Biochemist: The target is a VapC toxin family PIN domain ribonuclease from Cytophagales: MLVDTNVIIYVLNGNRELASLIHSKYAYLSVISELELLSFPKIDKKEEFVIHSFIRDMNLIELNDIIKRETIRLRRAYSLKLPDSIVAATALYLNCPLVTADSGFSRVTELDLRLVNPV

The starting minibinder is: QILEIFREALESFDEEAEEIAESESEDSVDQFRFLMMLFTTLGVRIVREIDENDDEGDEEYSEELNELFAIYERKYDRLEKLFEKLKRKERAAQ

Modelled complex:
């Protein structure tokens, strides 16, 4: 499964149900999640340590030529913002479900979408 | 007190990690991964307590929290090494 940034944030904030859902060795995150988590304004060294630790324990999927081509296609086909297009393209590349709290991905009909509502 | 809760949690994670590592269970790597996720959330809680106390200006409490986070960091590094050993052992068995 590919796990979106919003789900990671809920897990880091102590959501045990979501932590139980995503603790498998087959849980992945995209480079977008890495960038979003580490680029938070006013992040300090302790927060950075915790976020890096979480990312290290998951499976980070970097950009490659296949993901880039899929990003361009999805962005054109569904009018997605660039970060969302990269996330969706990464899930398709892995041929796995996308786990997210963002219902905006529902319009990408080729995704195996797993919506979560932690609130 | 919150400091005592954090100290007890840190010790409990060490004990559980050793139990999982020694169990030789088929799912010990997945169990340890879940433990690491929970241990990461403890780190978030300690950082939040530090941030909330910065507004209060209690210097003694701030020093205790920063010492606690330093302990957390060292334990994390040790647990990460143990987790890597478990993952290598699983791969070798396949």
């Amino acid at each position: 499964m590919l796990v979106d940034t919003n789900v990671i944030i809920y897990v880091l904030n102590g959501n045990r149900e979501l932590a139980s859902l995503i603790h498998s060795k087959y849980a992945y995150l995209s480079v977008i999640s890495e960038l979003e988590l580490l680029s938070f304004p006013k992040i300090d060294k302790k927060e950075e340590f915790v976020i890096h630790s979480f990312i290290r324990d998951m499976n980070l999927i970097e950009l490659n030529d296949i993901i880039k081509r899929e990003t361009i296609r999805l962005r054109r086909a569904y009018s997605l913002k660039l970060p969302d297009s990269i996330v969706a393209a990464t899930a398709l590349y892995l041929n796995c479900p996308l786990v997210t709290a963002d219902s905006g991905f529902s319009r990408v009909t080729e995704l195996d979408l797993r919506l979560v509502n932690p609130v | 007190q919150i400091l005592e809760i954090f100290r007890e949690a840190l010790e409990s994670f060490d004990e559980e990690a050793e139990e999982i590592a020694e169990s030789e269970s088929e799912d010990s790597v997945d169990q340890f991964r879940f433990l690491m996720m929970l241990f990461t959330t403890l780190g978030v809680r300690i950082v939040r307590e530090i941030d909330e106390n910065d507004d209060e200006g209690d210097e003694e409490y701030s020093e205790e929290l920063n010492e606690l986070f330093a302990i957390y960091e060292r334990k994390y590094d040790r647990l990460e090494k143990l987790f890597e050993k478990l993952k290598r052992k699983e791969r070798a068995a396949q």

Structural biologist: All the structures and binding changes here are computed predictions, and none is confirmed by measurement.

Biochemist: The first mutant changes the binder from F to T at position 34 and F to I at position 69. What happens?

Structural biologist: It is predicted to bind far worse, with no reliable placement on the target. In the starting design, F34 on helix 2 lies against the target's A19, S20 and H23, and F69 on helix 3 against its K46 and V50. Smaller, branched side chains probably cannot cover what the rings cover, though either substitution could be responsible. The starting design remains our template.

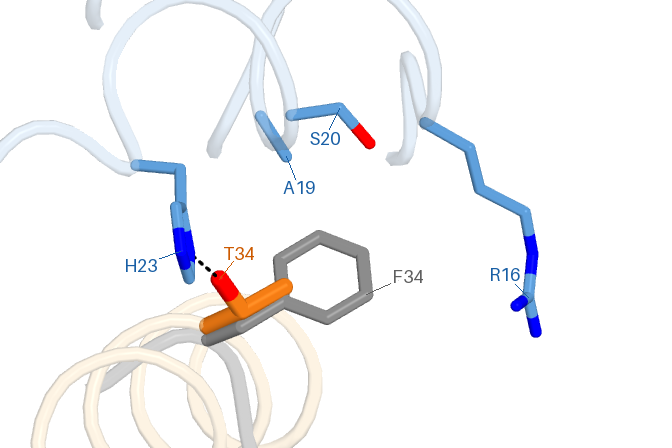
F to T at binder position 34 near target R16, A19, S20 and H23, with the old side chain gray, the new one orange and target residues blue. Throughout, dashed lines are the polar contacts of just the one model drawn; some don't hold up in repeat predictions, and the text doesn't count them.

Biochemist: What about G to A at position 43 with F to L at position 69?

Structural biologist: The modelled interaction gets much weaker, again without a dependable pose. Binder G43 only grazes the target's V50, so an added methyl might crowd that spot, while leucine at 69 keeps the hydrophobicity but lacks the flat ring. Neither is kept.

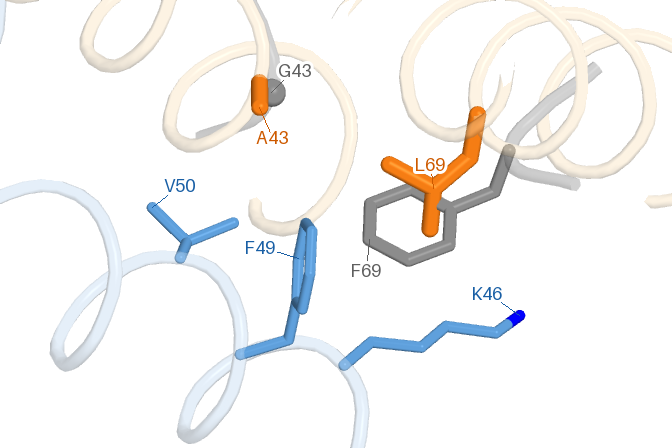
F to L at position 69 and G to A at position 43, with target K46, F49 and V50.

Biochemist: And V to I at position 47 with E to Q at position 73?

Structural biologist: This mutant is predicted to bind far better and becomes the template. The partners are unchanged: position 47 rests on the target's K46 and E47, and position 73 on its F49. Isoleucine may fill the space more fully, and neutral glutamine may suit an aromatic neighbor better than a carboxylate does, but the effects cannot be separated. Elsewhere, binder D30 gains contact with target S24 and binder R33 hydrogen-bonds to the backbone of target D57, while binder V44 loosens from target L12.

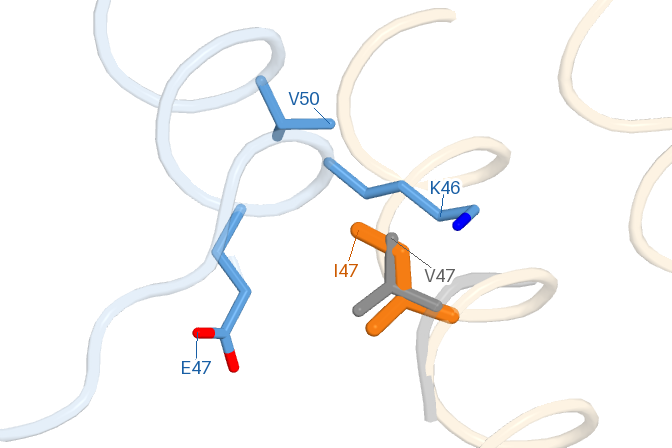
V to I at position 47, with target K46, E47 and V50.

Biochemist: Next is D to S at position 30 with Q to W at position 94.

Structural biologist: Predicted binding is worse, so the template stands. Binder D30 touches the target's S24 and hydrogen-bonds to its K25 backbone; the shorter serine loses that bond and merely brushes target H23 and S24. At the binder's tail, Q94 hardly reaches target K25, and tryptophan finds no lasting partner. The lost hydrogen bond is a plausible cause.

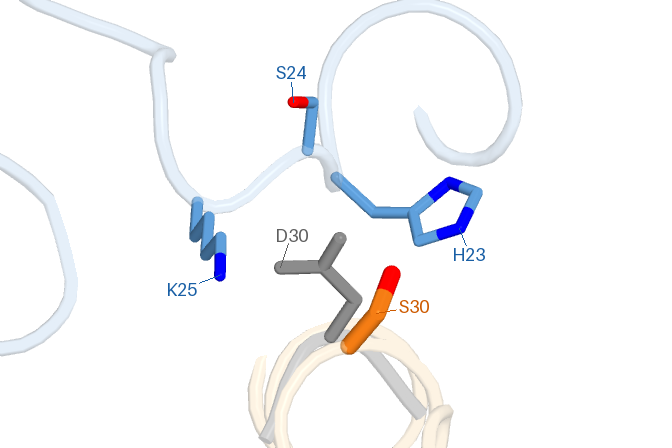
D to S at position 30, with target H23, S24 and K25.

Biochemist: How does F to L at position 34 fare with L to E at position 38?

Structural biologist: The modelled interaction becomes far weaker, and the mutant is dropped. Leucine at 34 keeps the target's H23 but loses A19 and S20. Glutamate at 38 might seem a natural partner for target R16, which the original leucine leans on, yet it too ends up against H23. The whole binder shifts, and its D30 and R33 lose backbone hydrogen bonds to the target.

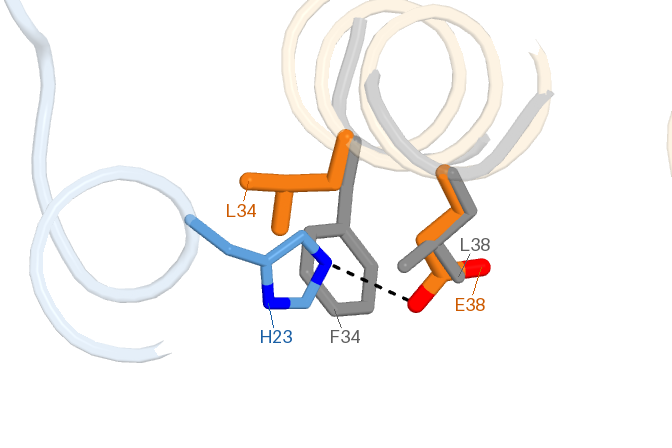
F to L at position 34 and L to E at position 38 beside target H23, with the old binder laid onto the new pose.

Biochemist: Suppose we take L to I at position 38 and Y to I at position 76.

Structural biologist: That is predicted to bind much worse, with no trustworthy arrangement, so neither carries forward. Binder Y76 spans the target's F49 and S53 and hydrogen-bonds to its D57; isoleucine has neither the reach nor the hydroxyl. At 38, branching nearer the backbone could also spoil the fit against target R16.

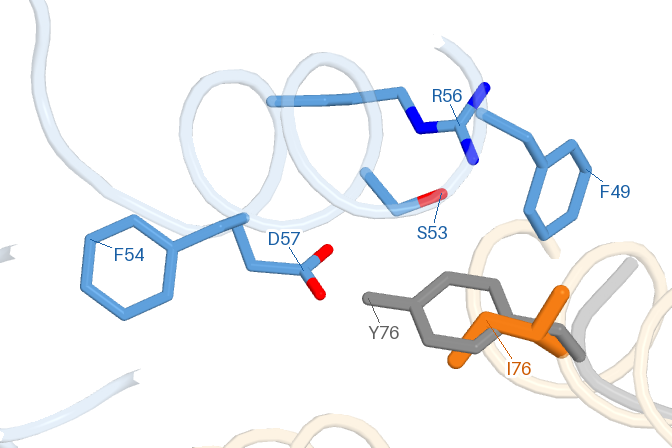
Y to I at position 76, laid onto the earlier design's pose, with target F49, S53, F54, R56 and D57.

Biochemist: What comes of M to Q at position 36 and F to G at position 83?

Structural biologist: A large drop in predicted binding, and no settled pose. Both binder residues face the target's D57, with M36 just skimming it and F83 lying against it. Glycine removes the ring and may destabilize helix 3, while glutamine makes position 36 more polar. We keep the template.

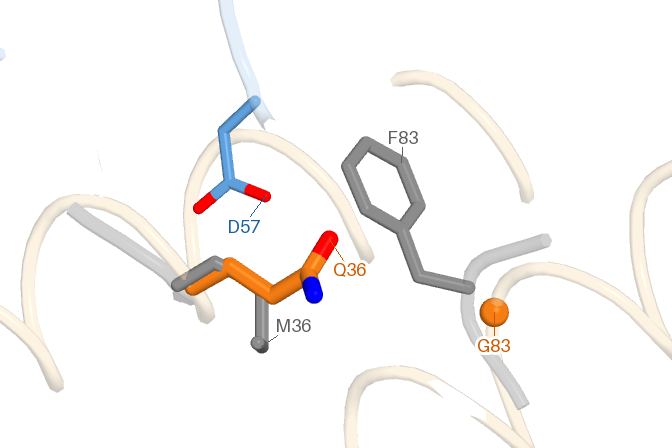
M to Q at position 36 and F to G at position 83, with target D57.

Biochemist: And I to F at position 50 together with Y to F at position 76?

Structural biologist: The modelled interaction is far weaker, and the placement uncertain, so both are discarded. Phenylalanine at 76 retains the ring but cannot hydrogen-bond to target D57. That suggests the hydroxyl matters, although a bulky ring at 50, where isoleucine meets target K46, could also be responsible.

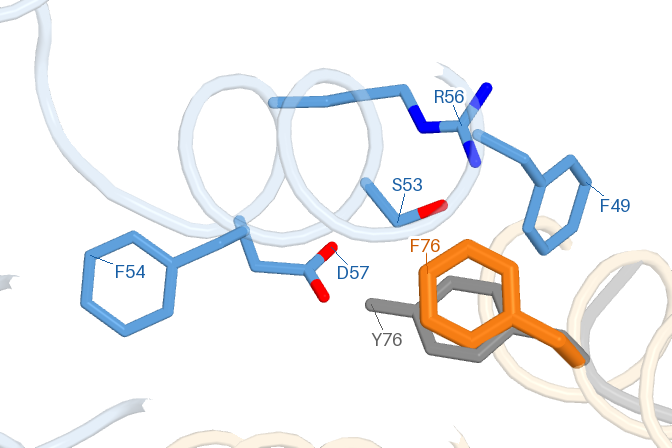
Y to F at position 76, laid onto the earlier design's pose, with target F49, S53, F54, R56 and D57.

Biochemist: What of L to F at position 38 with D to F at position 77?

Structural biologist: This one is predicted to bind far worse, and the template stays. Binder F38 reaches the target's A19 as well as R16, and F77 settles against target F49, which the aspartate scarcely meets. However, binder D30 and R33 lose their hydrogen bonds to the backbone of target K25 and H23. The added bulk may disturb that edge of the interface.

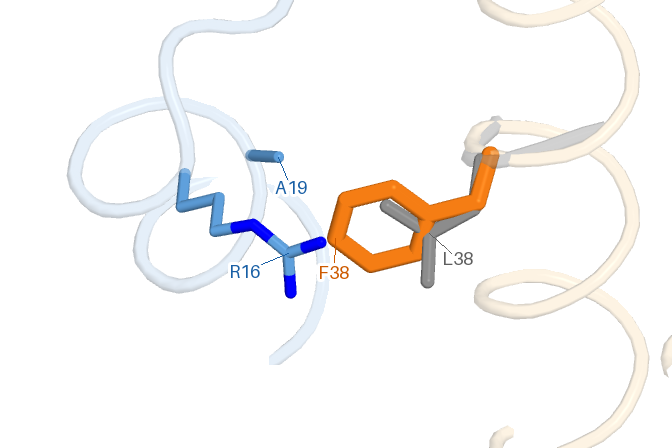
L to F at position 38, with target R16 and A19.

Biochemist: Then V to A at position 44 and F to H at position 69?

Structural biologist: Predicted binding falls steeply, with no credible pose, so we keep neither. Binder V44 is only lightly in touch with the target's L12, N13 and V50, and alanine would reach less far. Histidine at 69 is aromatic, but its smaller, polar ring probably suits target V50 and the hydrocarbon stem of K46 less well.

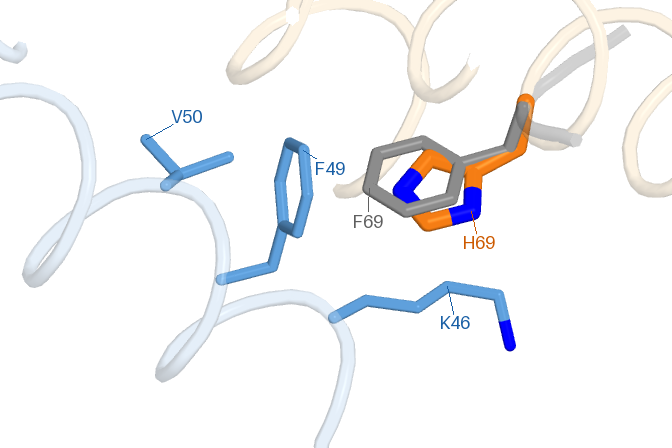
F to H at position 69, laid onto the earlier design's pose, with target K46, F49 and V50.

Biochemist: How about D to Q at position 77 and F to H at position 83?

Structural biologist: The mutant is expected to bind much worse and cannot be placed reliably. Binder D77 sits at the fringe of the target's F49 and R56, so glutamine may sacrifice a weak attraction to the arginine. Binder F83 rests on target D57, and this second replacement hints that its hydrophobic ring matters. The template is unchanged.

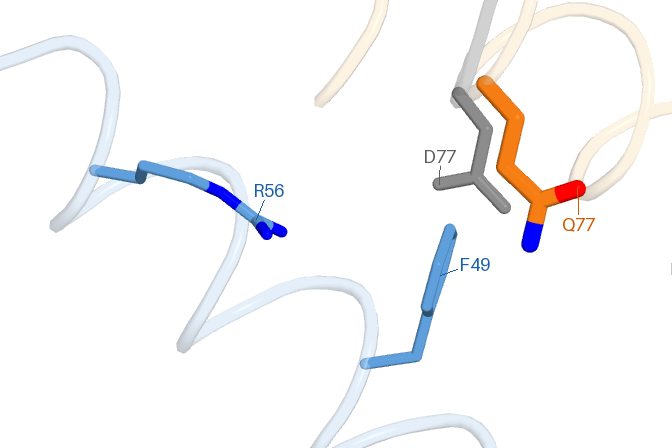
D to Q at position 77, with target F49 and R56.

Biochemist: What happens with V to M at position 44 and E to H at position 80?

Structural biologist: The modelled interaction gets stronger, making this the template. The longer methionine sits properly against the target's V50. Binder E80 forms a salt bridge with target R56 but also lies near negatively charged D57; histidine hydrogen-bonds to both, presumably easing that repulsion. Binder M36 and Y76 also close in on target D57, and binder T41 hydrogen-bonds to the backbone of target V11. Either substitution could account for the gain.

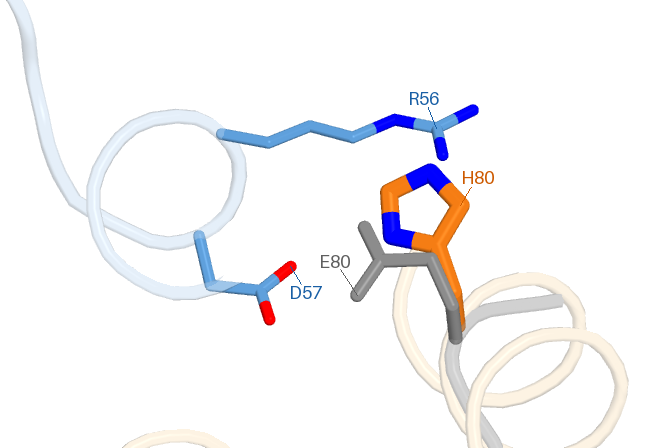
E to H at position 80, with target R56 and D57.

Biochemist: And Y to L at position 72 with Q to L at position 73?

Structural biologist: Far worse binding is predicted, so the template holds. Both original residues flank the target's F49. Leucine at 73 still touches it, but leucine at 72 has no steady partner, suggesting that tyrosine's long ring is needed to reach it. The salt bridge from binder E90 to target K25 also disappears.

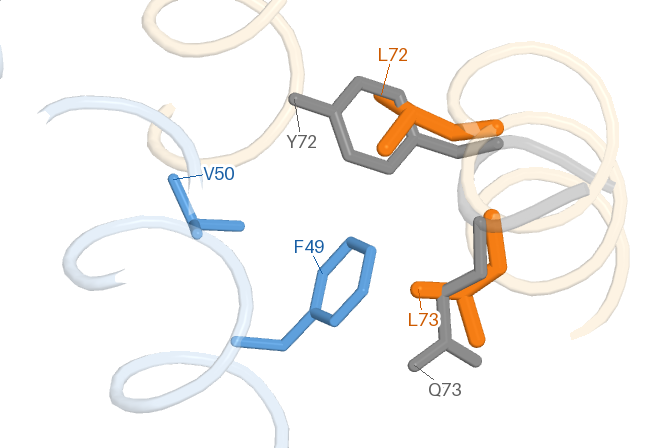
Q to L at position 73 and Y to L at position 72, with target F49 and V50.

Biochemist: Now take T to F at position 40 and D to K at position 51.

Structural biologist: Predicted binding is about the same, and the template is retained. Phenylalanine keeps threonine's contacts with the target's V50, S53 and F54 and adds D57. Lysine replaces a negative charge near target D44 and E47 with a salt bridge to E47. Those apparent gains may be offset as binder M36 leaves target D57 and negatively charged binder E84 approaches it.

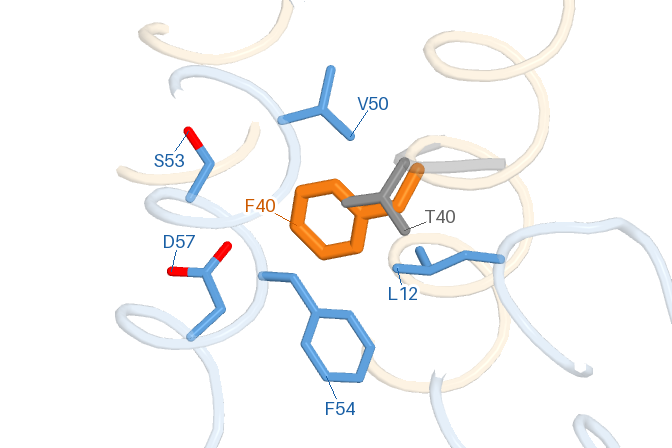
T to F at position 40, with target L12, V50, S53, F54 and D57.

Biochemist: What about R to A at position 33 and Q to R at position 73?

Structural biologist: The modelled interaction weakens, and we drop both. Binder R33 stretches along the target's S24 and K25 and hydrogen-bonds to its D57 backbone, whereas alanine just grazes S24. Arginine at 73 still meets target F49, so the shortening at 33 looks the likelier cause.

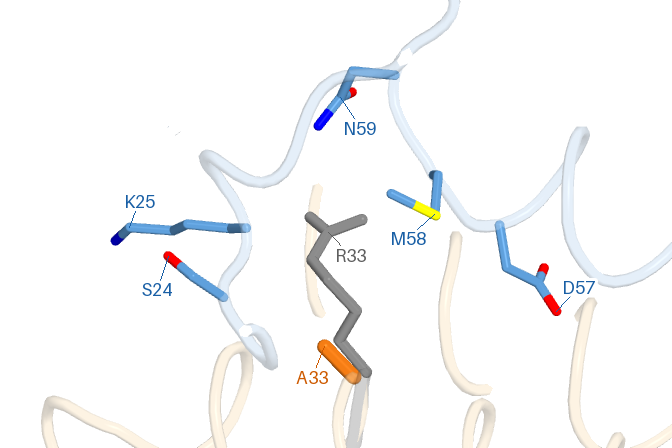
R to A at position 33, with target S24, K25, D57, M58 and N59.

Biochemist: And M to N at position 37 with T to V at position 40?

Structural biologist: It is predicted to bind much worse and is set aside. Binder M37 nestles against the target's I22 and H23, which the short, polar asparagine only skims. Valine at 40 keeps target V50 and F54 but loses S53, and binder M36 and Y76 loosen from target D57. Poorer hydrophobic filling at 37 probably contributes.

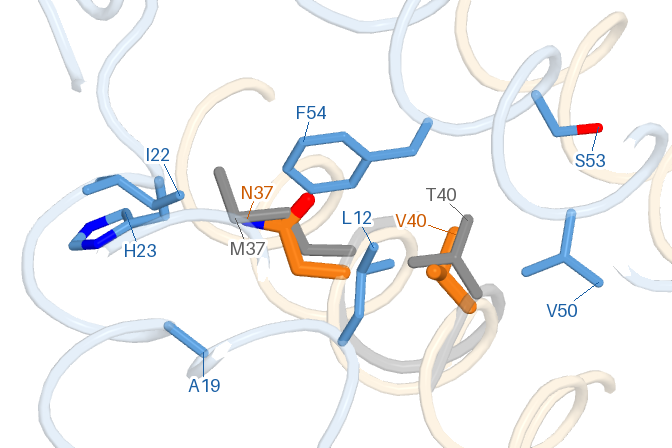
M to N at position 37 and T to V at position 40, with target L12, A19, I22, H23, V50, S53 and F54.

Biochemist: How do D to W at position 30 and I to M at position 47 turn out?

Structural biologist: The modelled interaction gets far weaker, with no convincing pose, so the template stays. Tryptophan is bulky and probably cannot reproduce aspartate's hydrogen bond to the target's K25 backbone. Flexible methionine may also fit target K46 and E47 less snugly than isoleucine.

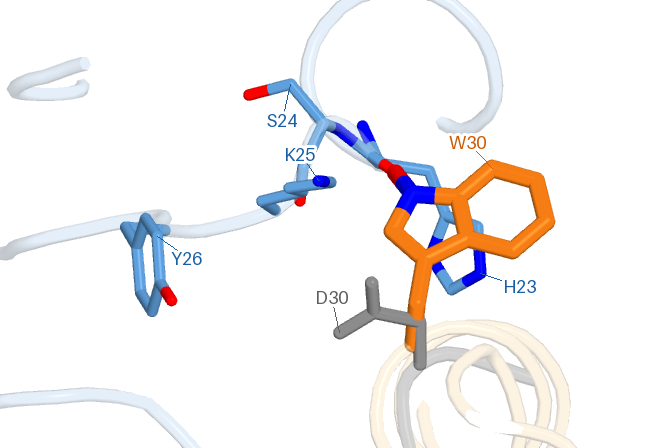
D to W at position 30, with target H23, S24, K25 and Y26.

Biochemist: What about T to S at position 41 and D to E at position 54?

Structural biologist: This mutant is predicted to bind better and takes over as the template. Serine keeps threonine's hydrogen bond to the backbone of target V11, and neither acid at 54 has a lasting target contact. The contacts do not explain the gain, though both new residues generally favor helices more than the old ones.

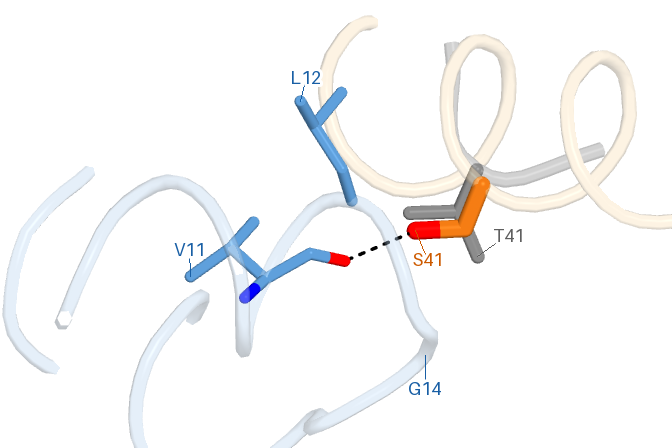
T to S at position 41, with target V11, L12 and G14.

Biochemist: And R to K at position 33 with F to M at position 69?

Structural biologist: Predicted binding gets worse, so neither is kept. In this template, R33 hydrogen-bonds to the target's H23 backbone; lysine bonds to the S24 backbone instead and trades contact with K25 for M58. Methionine at 69 keeps target K46 but loses V50, and binder N66 loses its hydrogen bond to K46. Both original side chains may simply fit better.

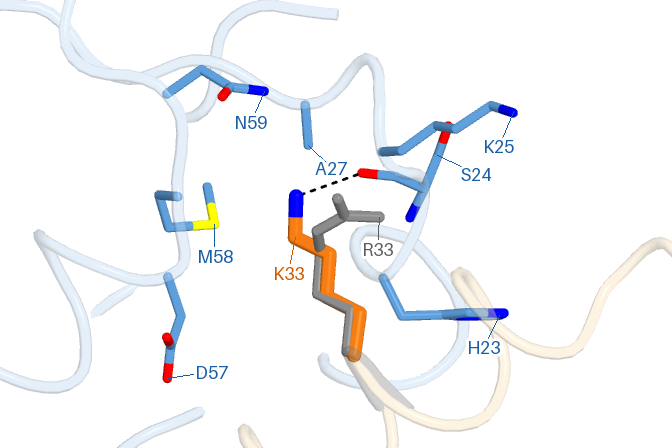
R to K at position 33, with target H23, S24, K25, A27, D57, M58 and N59.

Biochemist: Which design is best overall?

Structural biologist: The current template, which has a confidently modelled interface and is predicted to bind far better than the start. It carries T to S at position 41, V to M at 44, V to I at 47, D to E at 54, E to Q at 73 and E to H at 80.

Its sequence is: QILEIFREALESFDEEAEEIAESESEDSVDQFRFLMMLFTSLGMRIIREIDENEDEGDEEYSEELNELFAIYQRKYDRLHKLFEKLKRKERAAQ

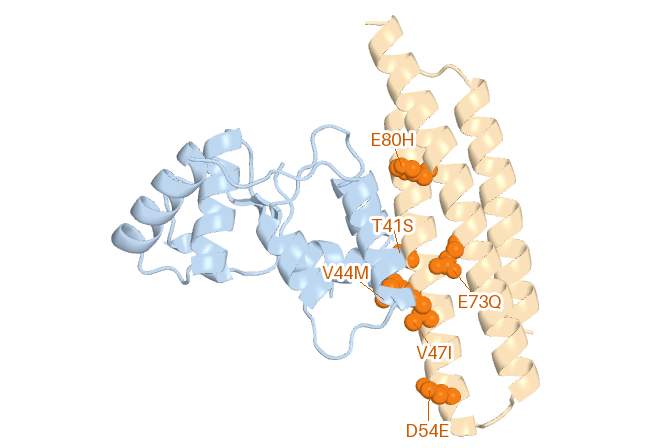
The whole final complex, with the target pale blue, the binder pale orange and side chains that differ from the start as orange spheres.

Biochemist: So what does this target want from a binder?

Structural biologist: The predictions favor two helices combining hydrophobic cover with well-placed hydrogen bonds, though paired substitutions leave individual roles inferred. On binder helix 2, they favor an aromatic F34 and hydrophobic M37 and L38 along the target stretch from R16 to H23, M44 reaching target L12 and V50, and I47 and I50 against target K46. Binder D30, R33 and a small hydroxyl at 41 supply hydrogen bonds to the target's backbone.

On binder helix 3, they favor F69 over target K46 and V50, Y72 and a neutral Q73 at target F49, and Y76, H80 and F83 around target D57, with the tyrosine and histidine hydrogen-bonding to it. They argue against replacing those rings, shortening 33 or 37, and crowding negative charge near target D57. Extra bulk or a new salt bridge is no guarantee of better predicted binding when existing contacts are lost.